The starting design, a 78-residue minibinder, sits against a bacterial cysteine hydrolase using its second helix and an extended tail. Every structure and binding verdict here comes from computation, with no experiment behind it.

Target: MEIEKNSALLVIDIQQEDFLLKGLKVDTLYLIGGLTDVCIHYTAVDAHQHDYHLRVVTDAVAGSSEEAHRYALKAIQYLQRDALITVKDVEDE

Starting design: QHLFTLFFDSEKRAKRIKKIFEKVAKSVKMEKLSGGRVRLEIITSVYKFLLTFAKIVKENPEDALSASSIPQIFNPQN

A model of the two together, with the target as the first chain:
């Protein structure tokens, strides 16, 4: 699967970037880094509320614990069904 | 190829990440910034960047978690 057109890769924190990203007509955000259960989860909720399609790269995020990580991913997936992907899901170049 | 930019607040950590990416990336450039921050500029494919970052997350999560970035925009303008 090729990376989505009109997307951006964030190593966490969407704060000031939303203004810029909307100006560039980005509609899809790939999230990596951490913590899955804190910053990633917060950013995912915020991005969802701003109408972004979420792509959380599950093997490129880390949580405060295995359990917290797993629960946060489940919550994000409940928010957007197609949000969870892996590095392998991204097309090779 | 794409330009990925990572910021760190530790030169030691940035040097570790630089060494890891140098093994797979076309280029890695490190620059010290004011306020003690360090910028890494990594030129590589999206897949290689993600694969390498995921390996860091698995093996040395503290190093990956300390990074922040300027968003990398993919199309409409590469």
């Amino acid at each position: 699967m090729e990376i989505e057109k009109n997307s951006a890769l964030l190593v966490i924190d969407i704060q000031q970037e939303d203004f810029l990203l909307k100006g560039l007509k980005v509609d899809t955000l790939y999230l990596i880094g951490g913590l899955t259960d804190v910053c990633i989860h917060y950013t995912a909720v915020d991005a969802h509320q701003h109408d972004y399609h979420l792509r959380v790269v599950t093997d490129a995020v880390a949580g405060s614990s295995e359990e917290a990580h797993r629960y946060a991913l489940k919550a994000i997936q409940y928010l957007q069904r197609d949000a969870l992907i892996t590095v392998k899901d991204v097309e090779d170049e | 190829q794409h330009l990925f930019t990572l910021f760190f607040d530790s030169e030691k950590r940035a040097k570790r990440i630089k060494k890891i990416f140098e093994k797979v990336a076309k280029s890695v450039k490190m620059e010290k910034l004011s306020g003690g921050r360090v910028r890494l500029e990594i030129i590589t494919s999206v897949y290689k960047f993600l694969l390498t970052f995921a390996k860091i997350v698995k093996e040395n999560p503290e190093d990956a978690l300390s990074a922040s970035s300027i968003p990398q925009i993919f199309n409409p303008q590469n």

The binder's second helix lays F49, L50, F53, A54 and V57 across a largely nonpolar target surface that includes L9, I32, A60 and V87. Nearby, binder L65 covers target G34 and L35. The tail runs beside the target's S7–V11 strand, with Q72, F74 and N75 making backbone hydrogen bonds. Replacements always refer to the binder.

The first mutant combines I70L and I73R in the tail, where I70 grazes target L9 and I73 rests against L24 and V26. The modelled interface improves, and this becomes the running best. The pose shifts: L70 has no steady partner, while R73 keeps V26 and hydrogen-bonds to the target's K25 backbone. Arginine may suit this spot by offering both a greasy stem and a polar tip, though its contribution is not isolated.

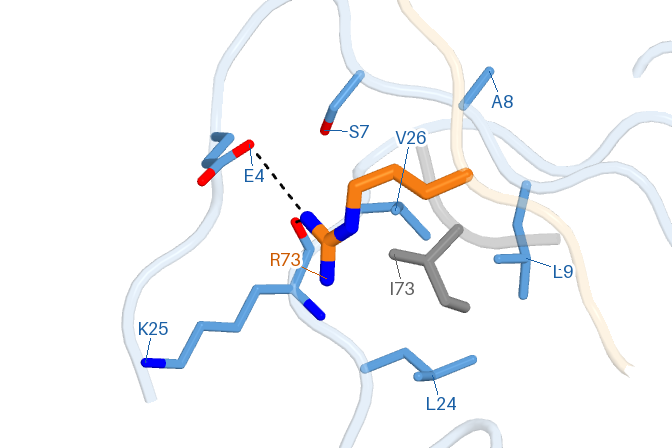
I73R near target L24, K25 and V26, with the old side chain gray, the new one orange and target residues blue. Only one of the repeated predictions is pictured each time, with dashes for its possible hydrogen bonds; the text follows the consensus of the predictions, so the two can differ.

Next come L50N and L65Y. L50 nestles among target L10, I32, V87 and V90, and L65 meets G34, L35 and A62. The mutant is far less likely to bind, by the model, which cannot place it reliably. Asparagine probably fits poorly among hydrocarbon side chains, and tyrosine may crowd the glycine-containing loop.

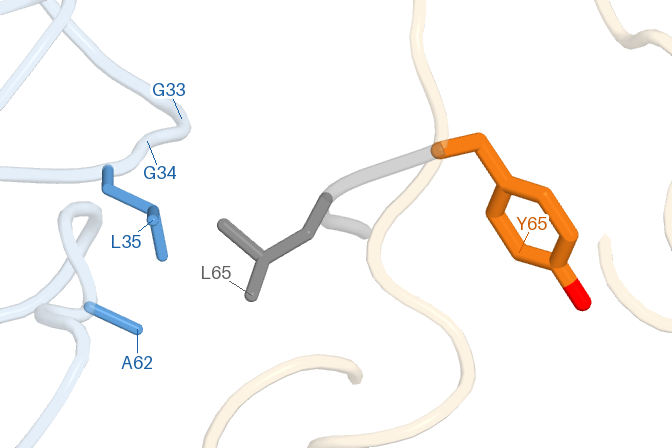
L65Y, overlaid on the earlier pose, beside target G33, G34, L35 and A62.

F7T and R39K alter strand residues that make no lasting contact with the target. The pair is predicted to be harmless but brings no gain, so it is left behind. Both new side chains also stay clear of the target, which probably explains the indifference despite small contact changes elsewhere.

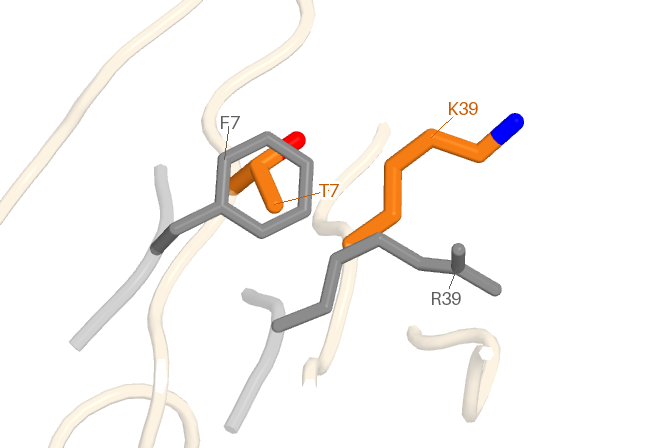
F7T and R39K, with no target residue near enough to draw.

Another mutant carries A54V, L65H, Q72E and R73L. A54 lies against target D59 and A60, L65 covers the G34 loop, Q72 pairs with the L10 backbone, and R73 bonds to K25. The modelled interface deteriorates sharply, and no convincing pose emerges. Crowding at 54, polarity at 65 or the loss of arginine's hydrogen bond could each contribute.

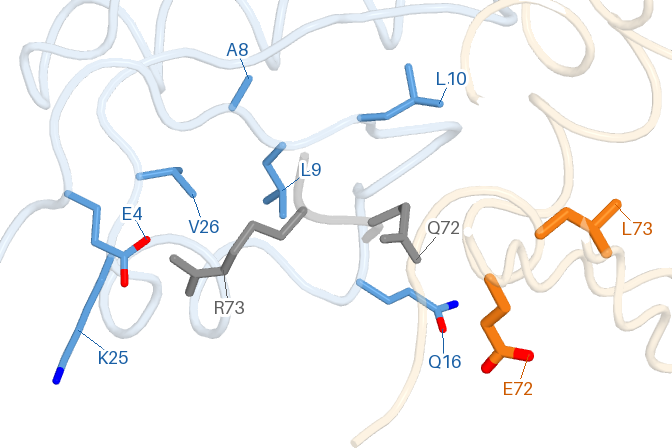
R73L and Q72E, superimposed on the earlier pose, near target L9, L10, K25 and V26.

F4V, F53L, P61Y and P76E arrive together. F4 contacts target L10, F53 spans I12, I32 and G33, P61 brushes A62, and P76 meets A8 and Y30. This set is predicted to be very harmful, leaving the binder's position uncertain. Losing the broad ring at 53 is a plausible cause, but removing the prolines could also alter the binder's shape.

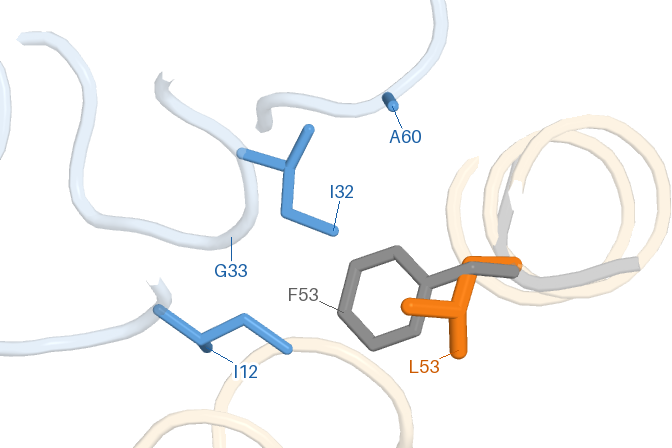
F53L, set on the earlier pose, with target I12, I32, G33 and A60.

The next combination is Q1S, Y47F, L51E and F74I. Q1 has no regular partner, Y47 and L51 touch target V87, and F74 lies over A8, L10 and Y30. The mutant is predicted to bind more tightly and takes over as the running best. S1 stays free, F47 adds E91, and E51 only skims V87. I74 contacts I3, S7, A8, L9 and Y30, with its backbone bonded to S7, while binder S69 pairs with target V11. Isoleucine favors extended backbones and may help seat the tail, although the credit belongs to the whole set.

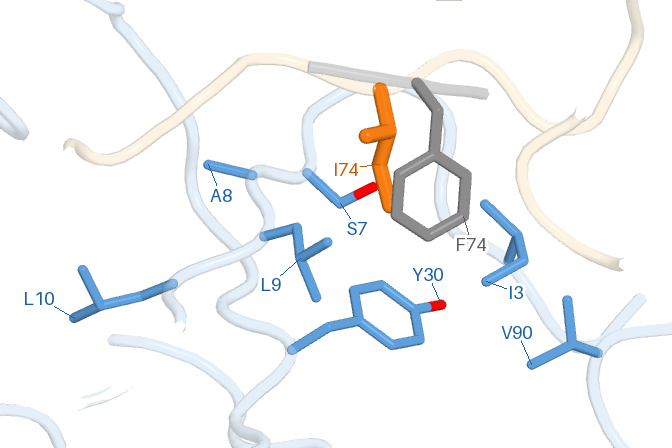
F74I among target I3, S7, A8, L9 and Y30.

F47L, E51L, V57T and Q72W follow. F47 touches target V87 and E91, E51 skims V87, V57 meets A60 and A62, and Q72 pairs with the L9 backbone. By the model, binding becomes much less likely, with no dependable placement. Threonine brings a hydroxyl to a nonpolar contact and tryptophan adds bulk beside the strand; either might be responsible.

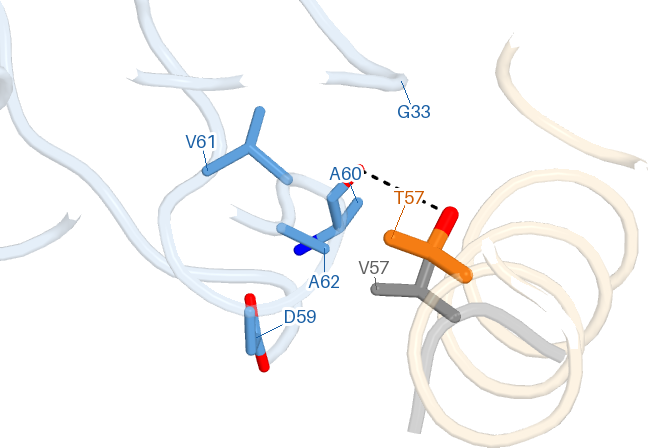
V57T beside target G33 and D59 through A62.

F4Y and I74V change two neighbors of target L9, with I74 also reaching I3, S7, A8 and Y30. Predicted binding is much weaker. Y4 still touches L9, and V74 keeps its backbone bond but loses A8 and Y30; binder P76 also leaves target I3. Valine may be too short to fill the site, though the added hydroxyl at 4 could matter too.

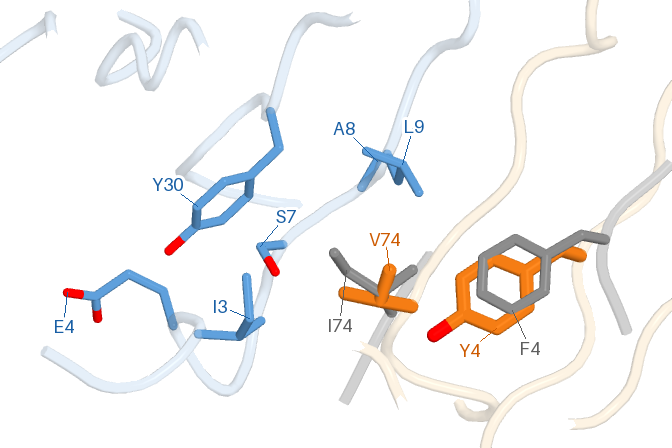
I74V and F4Y around target I3, S7, A8, L9 and Y30.

S68Y and Q72L replace a serine against target D13 and the glutamine paired with L9. The modelled interface deteriorates. Both new residues keep those contacts. Farther along, binder N75 gains hydrogen bonds to the target's I3 and E4 backbone, while P71 loses E17 and P76 loses I3. The tail seems to settle differently, but the contacts give no clear cause.

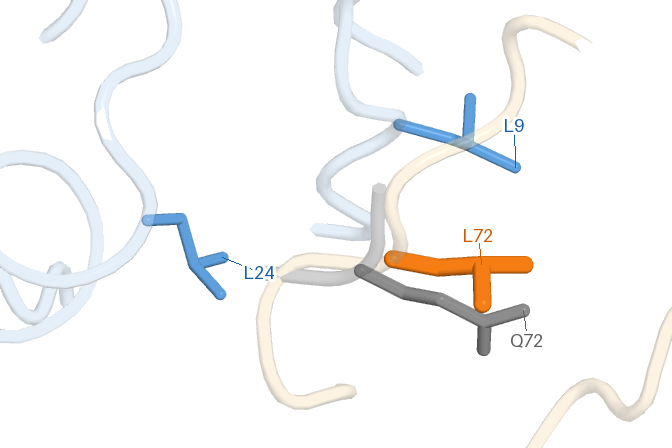
Q72L with target L9 and L24.

I74W and P76M act on the isoleucine lying between target I3 and Y30 and on the proline touching I3. Together they are predicted to be harmful. W74 still hydrogen-bonds to S7, but loses the backbone pairing and the A8 contact. M76 finds no stable partner, and R73 loses its bond, by now to the target's L24 backbone. The large indole may push the tail out of line.

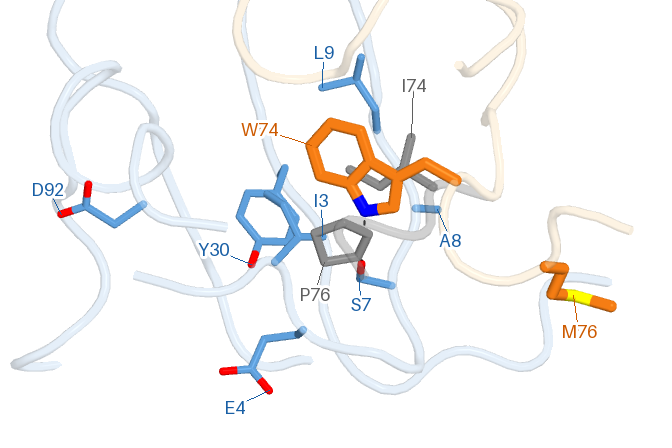
I74W and P76M near target I3, S7, A8, L9 and Y30.

With F53V and L65N, the replaced residues are the ring over target V11, I32 and G33 and the leucine against G34 and A62. The model rates binding far less likely and finds no trustworthy pose. Both replacements remove nonpolar surface from the same region, probably leaving it poorly covered.

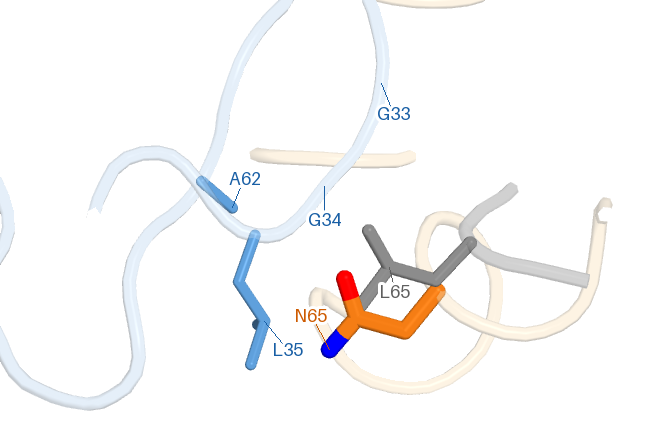
L65N next to target G33, G34, L35 and A62.

F47K and E51K put lysines where F47 touches target V87 and E91 and E51 grazes V87. The modelled interface is about as good as before, and the running best stays. K47 lies against E91 and D92, while K51 still only brushes V87. Proximity to acidic residues may compensate for the lost ring at what looks like a tolerant edge.

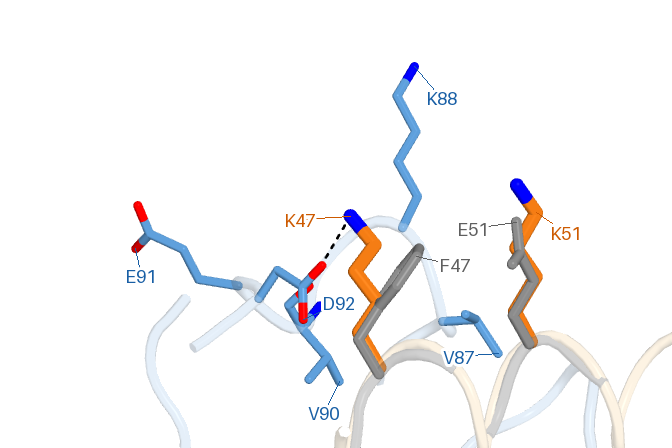
F47K and E51K facing target V87, K88, V90, E91 and D92.

V57F is paired with L70G. V57 sits against target A60 and A62, and L70 now touches L20. The mutant is predicted to bind far more weakly. F57 reaches G33 and V61 as well, but binder A54 loses D59 and L65 loses A62. G70 gives up L20 and merely grazes L9 and L10. The ring may wedge its neighbors away, while glycine may loosen the tail.

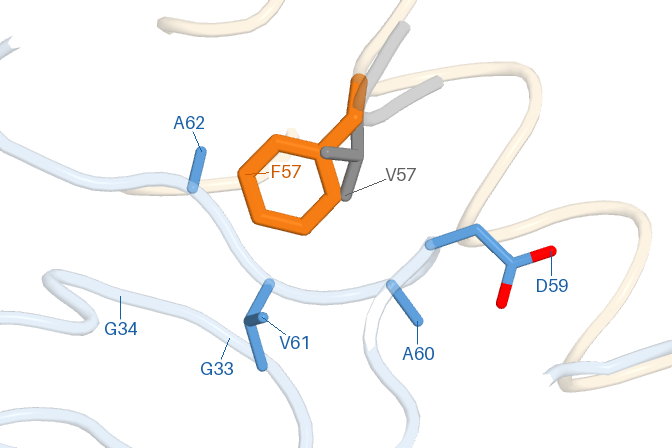
V57F against target G33, G34 and D59 through A62.

F4L and L6M lie in the binder's first strand, where F4 contacts target L9 and L6 contacts V11. They are predicted to be helpful, and both enter the running best. L4 only brushes L9, M6 keeps V11, and binder Q72 now leans on L9 besides pairing with it. A smaller residue at 4 might leave the tail more room, but valine appeared in an unsuccessful set, so size alone is no sure guide.

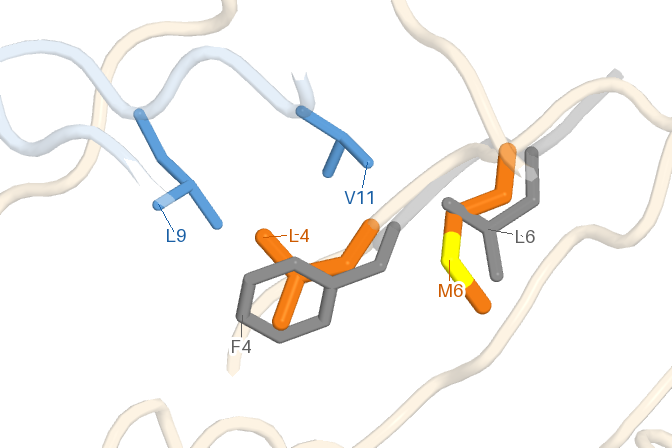
L6M and F4L beside target L9 and V11.

R73I and P76A replace the arginine bonded to the target's L24 backbone and a proline now without a steady partner. The modelled interface deteriorates badly. I73 touches L24 without the hydrogen bond, and A76 remains free. The binder also loses M6's contact with V11, S68's with D13, and a hydrogen bond from S69 to V11. Arginine may anchor the whole tail, though proline's rigidity could also count.

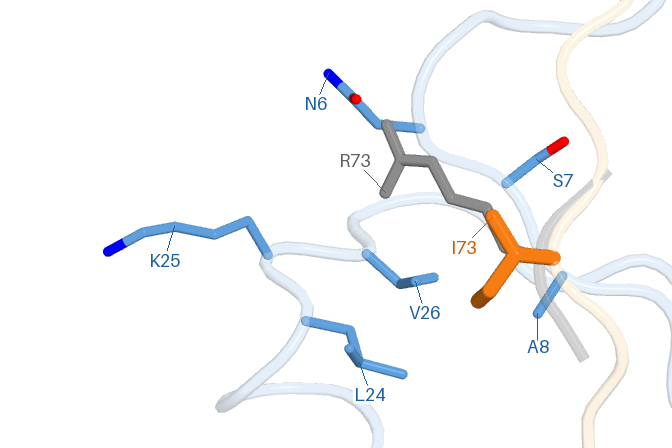
R73I near target L24, K25 and V26.

F49L, F53N, S68A and Q72D are tried together. F49 and Q72 contact target L9, F53 covers V11, I32 and G33, and S68 meets D13. The combination is predicted to be severely harmful, and the model settles on no reliable arrangement. Stripping aromatic surface from the helix, while putting asparagine against a hydrophobic patch, is a likely reason.

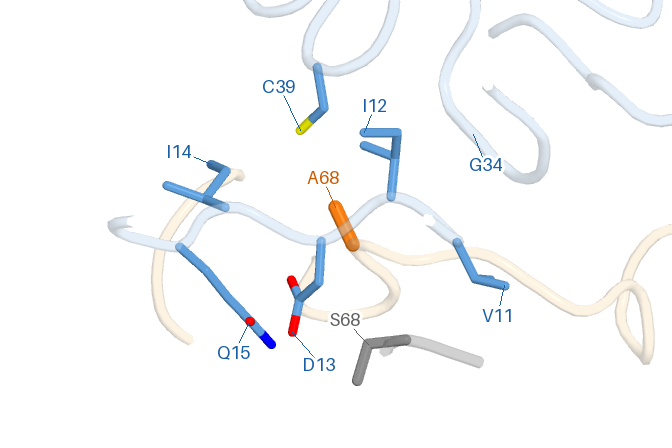
S68A, mapped onto the earlier pose, near target V11, D13 and G34.

The best design overall carries Q1S, F4L, L6M, Y47F, L51E, I70L, I73R and F74I. It has a confidently modelled interface and is far more likely to bind than the start, by the model.

Final design: SHLLTMFFDSEKRAKRIKKIFEKVAKSVKMEKLSGGRVRLEIITSVFKFLETFAKIVKENPEDALSASSLPQRINPQN

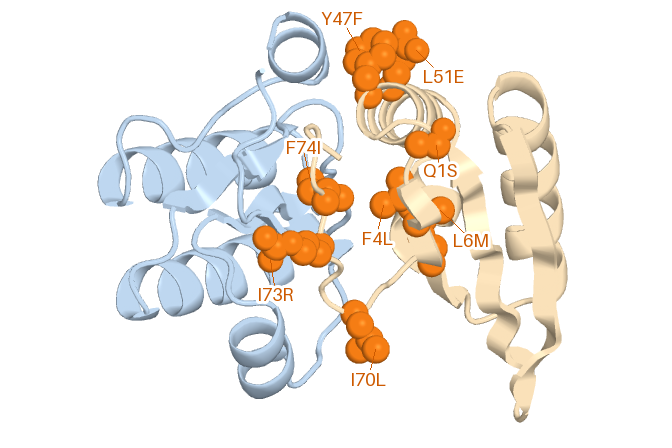
The final complex, with the target pale blue, the binder pale orange and side chains that differ from the start as orange spheres.

For this target, the predictions favor a hydrophobic helix face working with a tail that pairs along the S7–V11 strand. Because replacements always came in groups, individual preferences remain inferences. On the helix, the favored pattern is F49 against target L9, L50 against I32, V87 and V90, and the F53 ring over V11, I32 and G33. Compact A54 and V57 suit the A60 loop, and leucine at 65 suits G34 and L35.

In the tail, the predictions favor backbone bonds from 69, 72 and 74, leucine at 70 against target L20, arginine at 73 reaching the backbone around L24, and isoleucine at 74 between I3 and Y30. Leucine at 4 and methionine at 6 do well together beside the target strand, while 47 and 51 tolerate charge. They argue against polar or smaller residues at 50 and 53, polar residues at 65, added bulk at 54 and 57, glycine at 70, a purely hydrophobic residue at 73, and valine or tryptophan at 74.